# Nanobody substitutions against a DUF1059 domain-containing protein

The surface covered by this nanobody, on a DUF1059 domain-containing protein from Geodermatophilaceae, was largely nonpolar. It comprised a helix end and adjoining loop bearing aspartate, isoleucine and proline, a nearby histidine, and a helical stretch presenting valine, leucine, proline and alanine.

Target sequence: MHPIPHQKENPLKRFACGDIIPGCASSFTAADDEGILVQTRRHAVEAHGAAEPGTDSDVLVRPAIRPA

Starting nanobody sequence: QVQLVESGGALVQPGGSLRLSCAASGFTSRDYDSRWYRQAPGKEREWVAAILFKFDYKTYEDSVKGRFTISRDDARNTVYLQMNSLKPEDTAVYYCAALEYLYDDDYGYHSRKLHWGQGTQVTVSS

Co-folded model of the target and the binder:
Amino acid sequence: MHPIPHQKENPLKRFACGDIIPGCASSFTAADDEGILVQTRRHAVEAHGAAEPGTDSDVLVRPAIRPA
Amino acid sequence: QVQLVESGGALVQPGGSLRLSCAASGFTSRDYDSRWYRQAPGKEREWVAAILFKFDYKTYEDSVKGRFTISRDDARNTVYLQMNSLKPEDTAVYYCAALEYLYDDDYGYHSRKLHWGQGTQVTVSS
């Protein structure tokens, strides 16, 4: 199996839950904001008691997304 | 200009209780999370408790769970930290902080700003 050549990668994005909820150690990476938000909606519901589908968390998460 | 003013710090005996207050002024909205931090002599400032503006979600550092309660009175723009079963290890300057979410009509909530109070001294000693 040989490596597949690929295009120069765009920078990944990252969100650390501790930037919003101190004490939470979870972090997430993705290629774009929406890839982060899919993960953080699930996390907010499962870990922090947000209502399904977790989209109310987007307002808190989006301004805290950074390049990885 | 945003101001956060803590009050309620005192000298108390072990096992005692205190309630700290943090009065906020100068915010143009209620879109901010509230947090308590503390700094003991010779140590770095550490997070104690937080309450989010979006959810009724409260969270605590492990060593204070079950003893401390954060709460928020929106009518008075004031955040409280109720501290029960105090221990000498709780001796510190306690700081209120506010994480303000900045809104833009074109971009929504796009950035954040952290504000700090001046601190209030809590001393737990027999």
């Amino acid at each position: 199996m040989h490596p597949i050549p690929h295009q120069k990668e765009n920078p990944l994005k990252r969100f650390a839950c501790g930037d919003i909820i101190p004490g939470c150690a979870s972090s997430f990476t993705a290629a774009d904001d929406e890839g982060i938000l899919v993960q953080t909606r699930r996390h907010a519901v499962e870990a922090h008691g947000a209502a399904e589908p977790g989209t109310d968390s987007d307002v808190l998460v989006r301004p805290a997304i950074r390049p990885a | 200009q945003v101001q956060l003013v803590e009050s309620g710090g005192a000298l108390v005996q072990p096992g005692g209780s205190l309630r700290l207050s943090c009065a906020a002024s100068g915010f143009t909205s209620r879109d901010y999370d509230s947090r308590w931090y503390r700094q003991a002599p010779g140590k770095e400032r550490e997070w104690v408790a937080a309450i989010l503006f979006k959810f009724d979600y409260k969270t605590y550092e492990d060593s204070v769970k079950g003893r401390f309660t954060i709460s928020r009175d929106d009518a008075r723009n004031t955040v409280y930290l109720q501290m029960n079963s105090l221990k000498p290890e709780d001796t510190a300057v306690y700081y209120c902080a506010a994480l303000e979410y900045l809104y833009d009509d074109d971009y929504g909530y796009h950035s954040r700003k952290l504000h700090w109070g001046q601190g209030t001294q809590v001393t737990v000693s027999s």

All structures and effects described here were computed, and binding was never measured. Each trial was compared with the parent sequence, meaning the best design up to that point. Numbering runs sequentially along each chain and follows no antibody scheme.

## Trial 1: R35V

R35V, in CDR1, was predicted to impair binding. The arginine had hydrogen-bonded to the backbone of target D19 and rested against target P22. Valine is short and has no side-chain donor, which probably explains the loss, although the variant could not be placed reliably on the target.

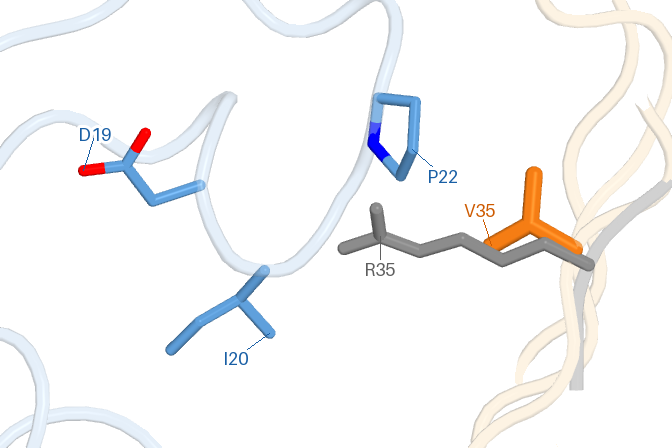
R35V overlaid on the parent's pose, with the old side chain in gray, the new one in orange and target D19, I20 and P22 in blue. These views use one predicted model apiece and draw its polar contacts as dashes; the text goes by what most predictions agree on, which may be fewer bonds.

## Trial 2: Y101V

Predicted binding was sharply reduced by Y101V in CDR3. The tyrosine had lain against L60 and P63 on the target's helical stretch. No dependable arrangement emerged for the variant, but valine, though nonpolar, plausibly lacked the reach and flat face needed to cover that patch.

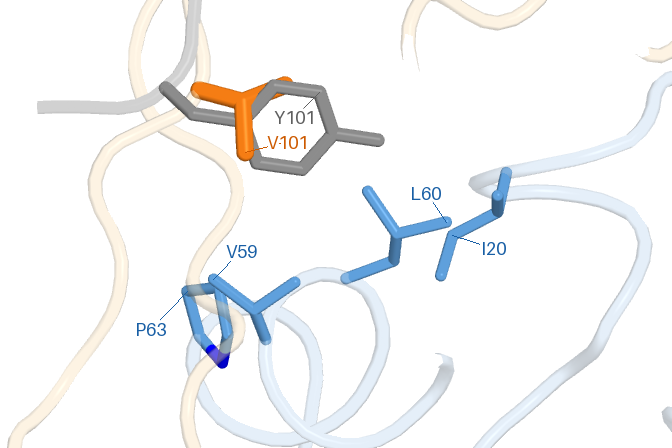
Y101V superposed on the parent's pose, near target I20, V59, L60 and P63.

## Trial 3: L52D

The CDR2 substitution L52D was predicted to impair binding severely. Leucine had met target I20 and I21, hydrocarbon against hydrocarbon. A carboxylate there would probably have to shed water without gaining a polar partner, though the modelled complex was too uncertain to show this.

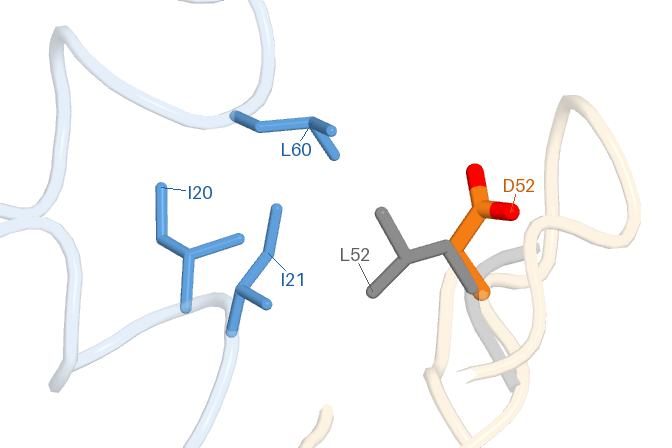
L52D laid onto the parent's pose, beside target I20, I21 and L60.

## Trial 4: R35Y

With R35Y, predicted binding was greatly reduced, and the nanobody had no well-defined position on the target. Tyrosine can donate a hydrogen bond, but its rigid ring may have been unable to follow the arginine's path past target P22 to the backbone of D19.

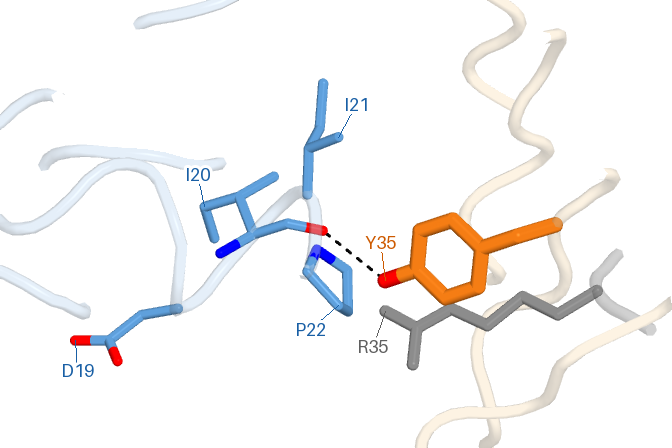
R35Y with target D19, I20, I21 and P22.

## Trial 5: R35L

R35L was predicted to impair binding strongly and gave no trustworthy contacts. Leucine might suit target P22, but its side chain cannot hydrogen-bond to the D19 backbone. Together with valine and tyrosine, it suggested that this position needed a long, flexible donor.

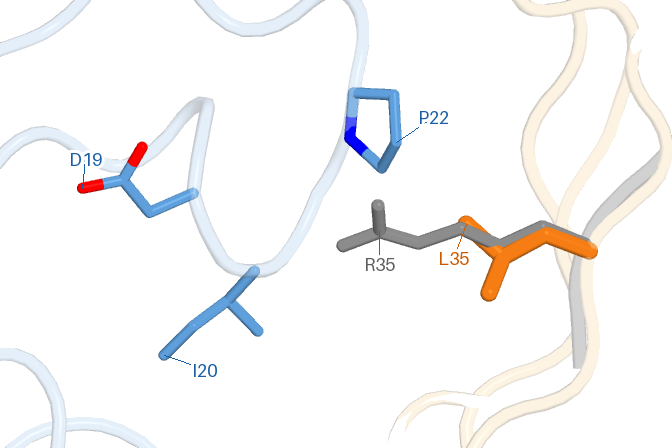
R35L overlaid on the parent's pose, with target D19, I20 and P22.

## Trial 6: Y57S

Predicted binding was reduced by Y57S in CDR2. The tyrosine had touched target I21 and H48 and also hydrogen-bonded to the histidine. The variant's placement was uncertain; serine retains a hydroxyl, but presumably held it too near the backbone and offered no ring to cover I21.

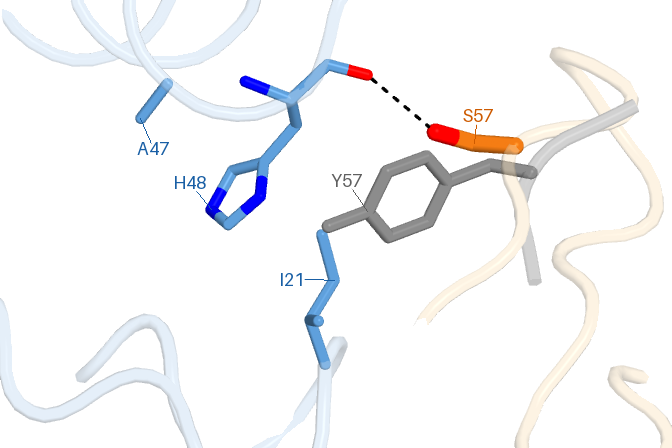
Y57S beside target I21, A47 and H48.

## Trial 7: L52W

L52W was predicted to impair binding by a wide margin, with no reliable model of the complex. The large indole may have crowded the space that leucine filled against target I20 and I21. Taken with L52D, this suggested that both size and nonpolar character mattered here.

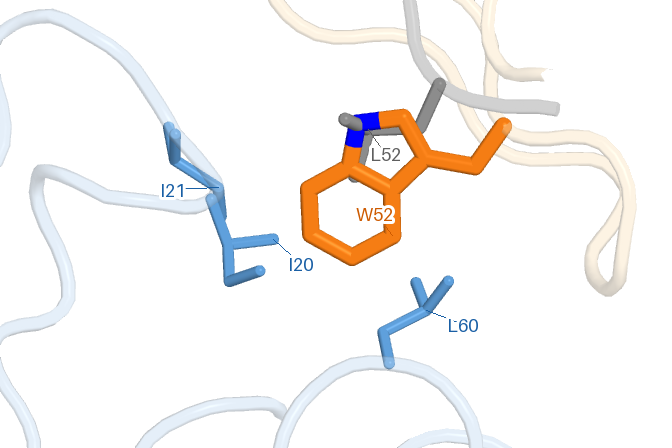
L52W with target I20, I21 and L60.

## Trial 8: Y101S

For Y101S, predicted binding was reduced and the bound arrangement was unresolved. As with valine, the likely cost was removing the ring from target L60 and P63. The contacts did not explain why serine was the less damaging replacement.

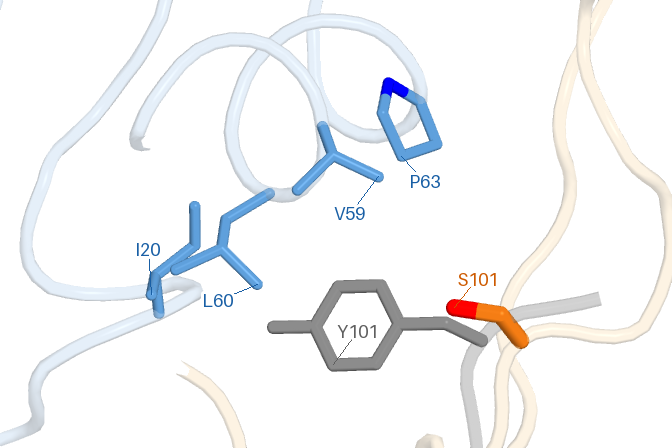
Y101S laid onto the parent's pose, near target I20, V59, L60 and P63.

## Trial 9: R112Y

R112Y, in CDR3, was predicted to impair binding greatly. The arginine had lain along target P63 and A64 while donating a hydrogen bond to the backbone of target D19. A broad, stiff ring may have fitted this space poorly, but the variant's position was too doubtful to tell.

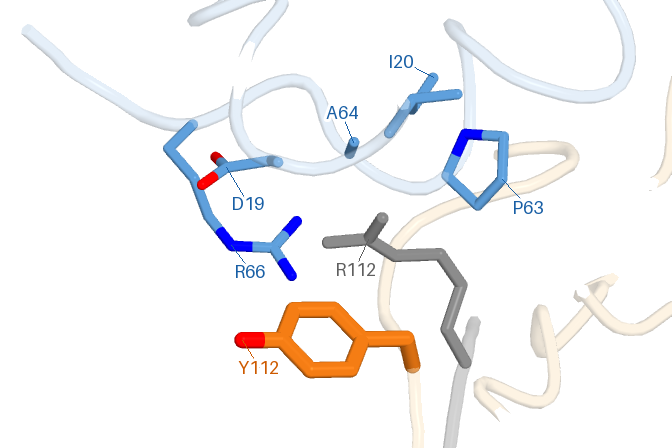
R112Y superposed on the parent's pose, with target D19, I20, P63, A64 and R66.

## Trial 10: T59L

With T59L in CDR2, predicted binding was reduced. The threonine had leaned on target I21, and no convincing complex was obtained with leucine. Although leucine matches an isoleucine chemically, its extra bulk may not have been accommodated.

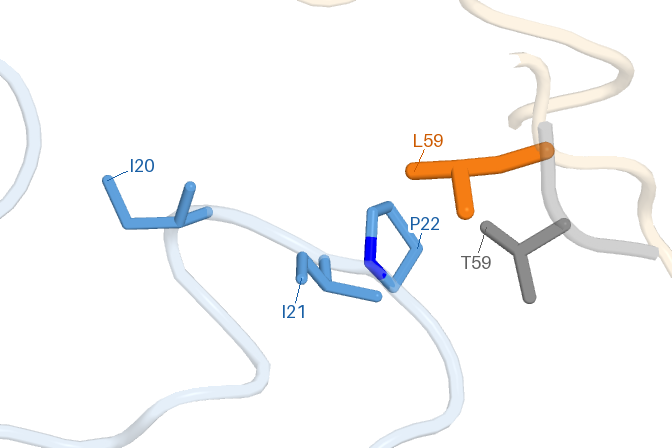
T59L next to target I20, I21 and P22.

## Trial 11: R112M

R112M was predicted to improve binding greatly. Methionine gave up the hydrogen bond to the target's D19 backbone, stayed against P63 and A64, and reached I20. Binder Y101 also gained contact with target I20, while binder T59 lost its contact with target I21.

Methionine is unbranched and flexible like arginine, but uncharged, so it probably suited this nonpolar patch while fitting where tyrosine could not. Removing a positive charge near target R66 may also have helped. The variant became the parent sequence.

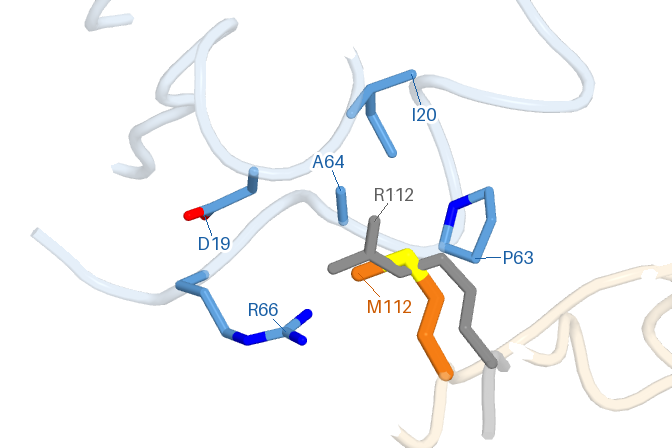
R112M among target D19, I20, P63, A64 and R66.

## Trial 12: D31Y

Predicted binding was much reduced by D31Y in CDR1. Neither aspartate nor tyrosine touched the target consistently, and the only contact lost was between binder K54 and target V59. The contacts did not account for so large an effect.

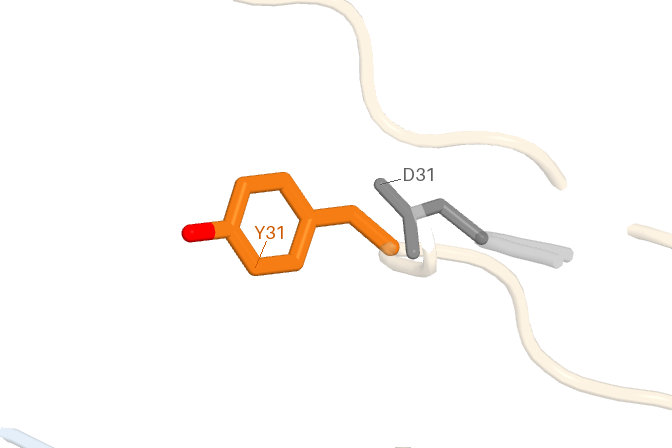
D31Y, with no target residue close enough to be drawn.

## Trial 13: K54A

K54A, in CDR2, was predicted to improve binding. In the parent sequence the lysine touched target V59, whereas alanine sat against target L60. Binder F53 gained contact with target V59, binder F55 reached target H48, and binder R35 added a hydrogen bond to the backbone of target I20. The binder's own A50 lost contact with target P22.

Trimming a long, charged side chain may have let CDR2 settle more snugly on the target. K54A was carried forward, making R112M+K54A the parent sequence.

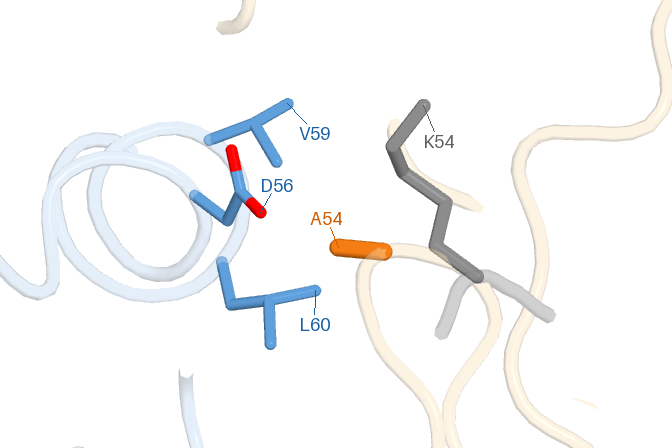
K54A beside target D56, V59 and L60.

## Trial 14: H110V

The CDR3 substitution H110V was predicted to impair binding. Histidine had only grazed target P63, and valine made fuller contact with it. The contacts left the loss unexplained, a reminder that more packing need not mean a better design.

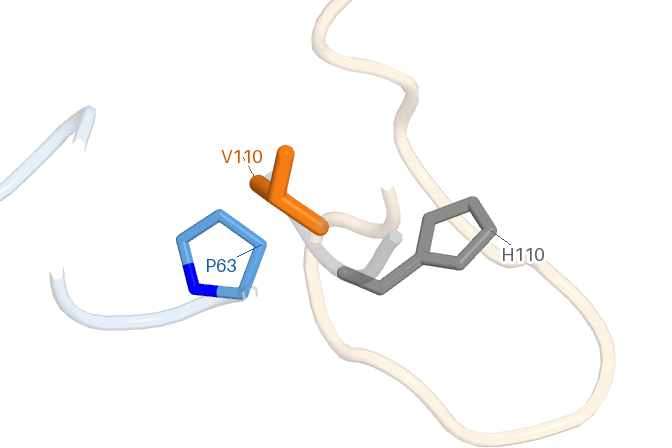
H110V next to target P63.

## Trial 15: L99R

With L99R in CDR3, predicted binding was strongly reduced. Leucine had lain at the fringe of target D19 and I20, and arginine formed a hydrogen bond to the D19 backbone. Binder L52 gained contact with target L60, but binder R35 lost its hydrogen bond to target I20, and binder Y101 and Y109 parted from target I20 and P63, respectively. Another arginine at the backbone segment already held by R35 seemed to disrupt more than it added.

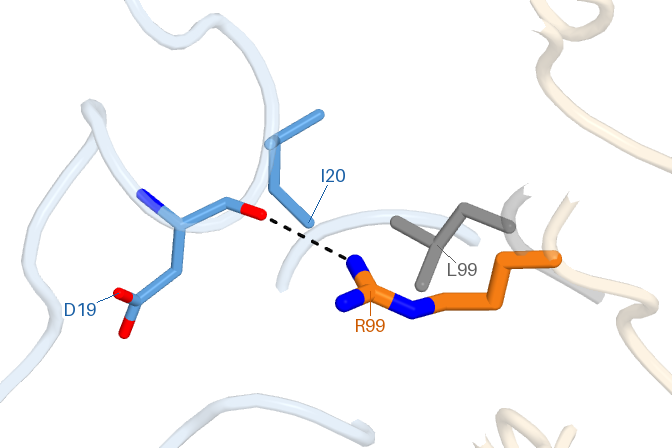
L99R with target D19 and I20.

## Trial 16: F55L

F55L, in CDR2, was predicted to impair binding severely. Phenylalanine had spanned target H48, A50, D56, S57 and L60; leucine no longer reached H48 or A50. The ring probably mattered because it bridged the histidine region and the helical stretch.

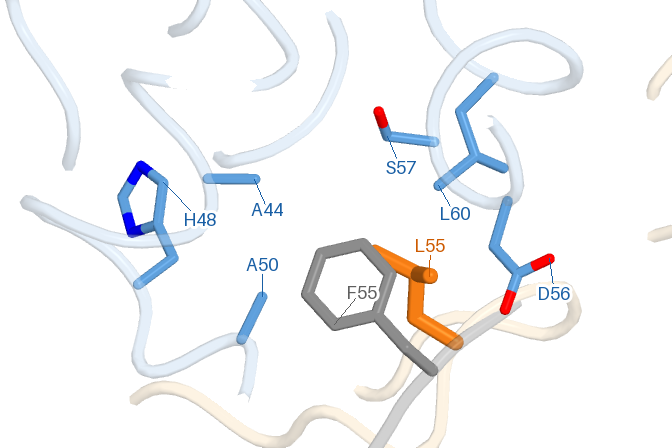
F55L among target A44, H48, A50, D56, S57 and L60.

## Trial 17: Y57L

Predicted binding was greatly reduced by Y57L. Leucine still touched target I21 and H48 but could not hydrogen-bond to the histidine, and binder F55 lost contact with H48 as well. New contacts from binder L52 to target L60 and from binder T59 to target I21 did not compensate. Alongside Y57S, this suggested that the site needed ring and hydroxyl together.

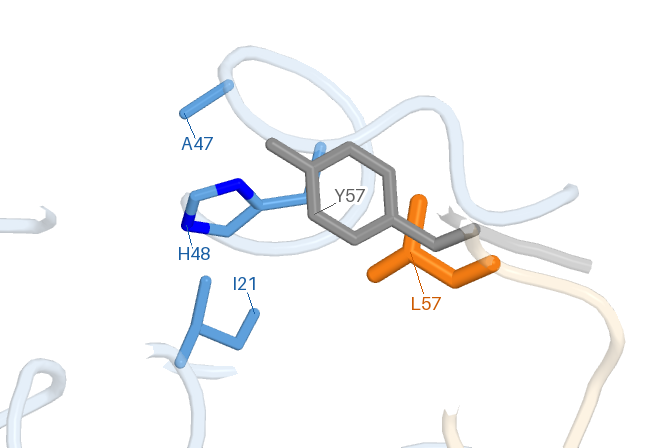
Y57L beside target I21, A47 and H48.

## Trial 18: Y101W

Y101W was predicted to impair binding sharply. In the parent sequence the tyrosine lay among target I20, L60 and P63, whereas the tryptophan variant could not be positioned with confidence. Since smaller residues had also fared poorly, the site appeared to select for tyrosine's particular size and shape.

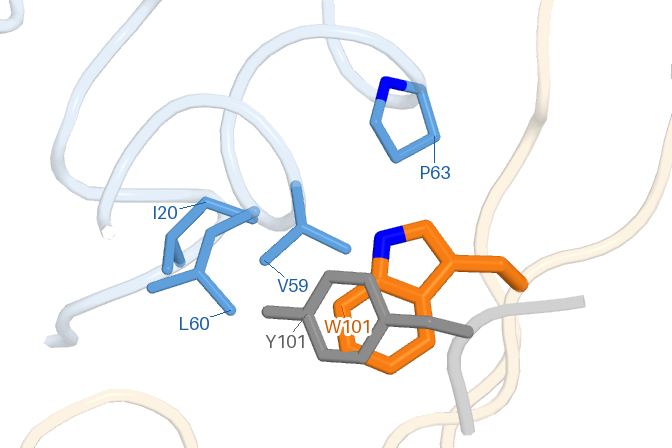
Y101W overlaid on the parent's pose, with target I20, V59, L60 and P63.

## R112M+K54A

The best design overall was R112M+K54A. Its predicted binding was greatly improved over the starting nanobody, with moderate confidence in the modelled interface.

Final nanobody sequence: QVQLVESGGALVQPGGSLRLSCAASGFTSRDYDSRWYRQAPGKEREWVAAILFAFDYKTYEDSVKGRFTISRDDARNTVYLQMNSLKPEDTAVYYCAALEYLYDDDYGYHSMKLHWGQGTQVTVSS

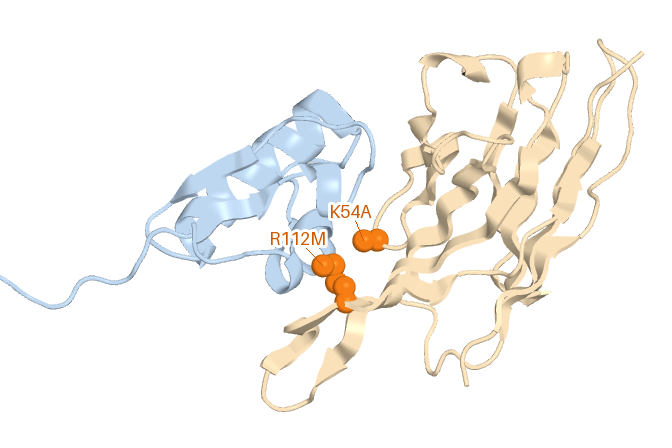
The whole R112M+K54A complex, with the target pale blue, the binder pale orange and the substituted side chains as orange spheres.

The predictions favored a close-fitting nonpolar cover over target I20, I21, V59, L60, P63 and A64. On the binder, that meant a flexible, uncharged methionine at 112, a small alanine at 54, a medium-sized leucine at 52, a bridging phenylalanine at 55 and a tyrosine at 101. Binder W47, F53 and Y109 added aromatic contacts but were not varied. The favored polar anchors were binder R35, donating to the backbone of target D19 and I20, and binder Y57, hydrogen-bonded to target H48.

The predictions disfavored replacing those anchors, shrinking the rings at binder positions 55 and 101, and placing bulkier side chains at 52, 59 or 101. They also went against aspartate at 52, arginine at 99, tyrosine at 112 and, for reasons the contacts did not reveal, D31Y and H110V.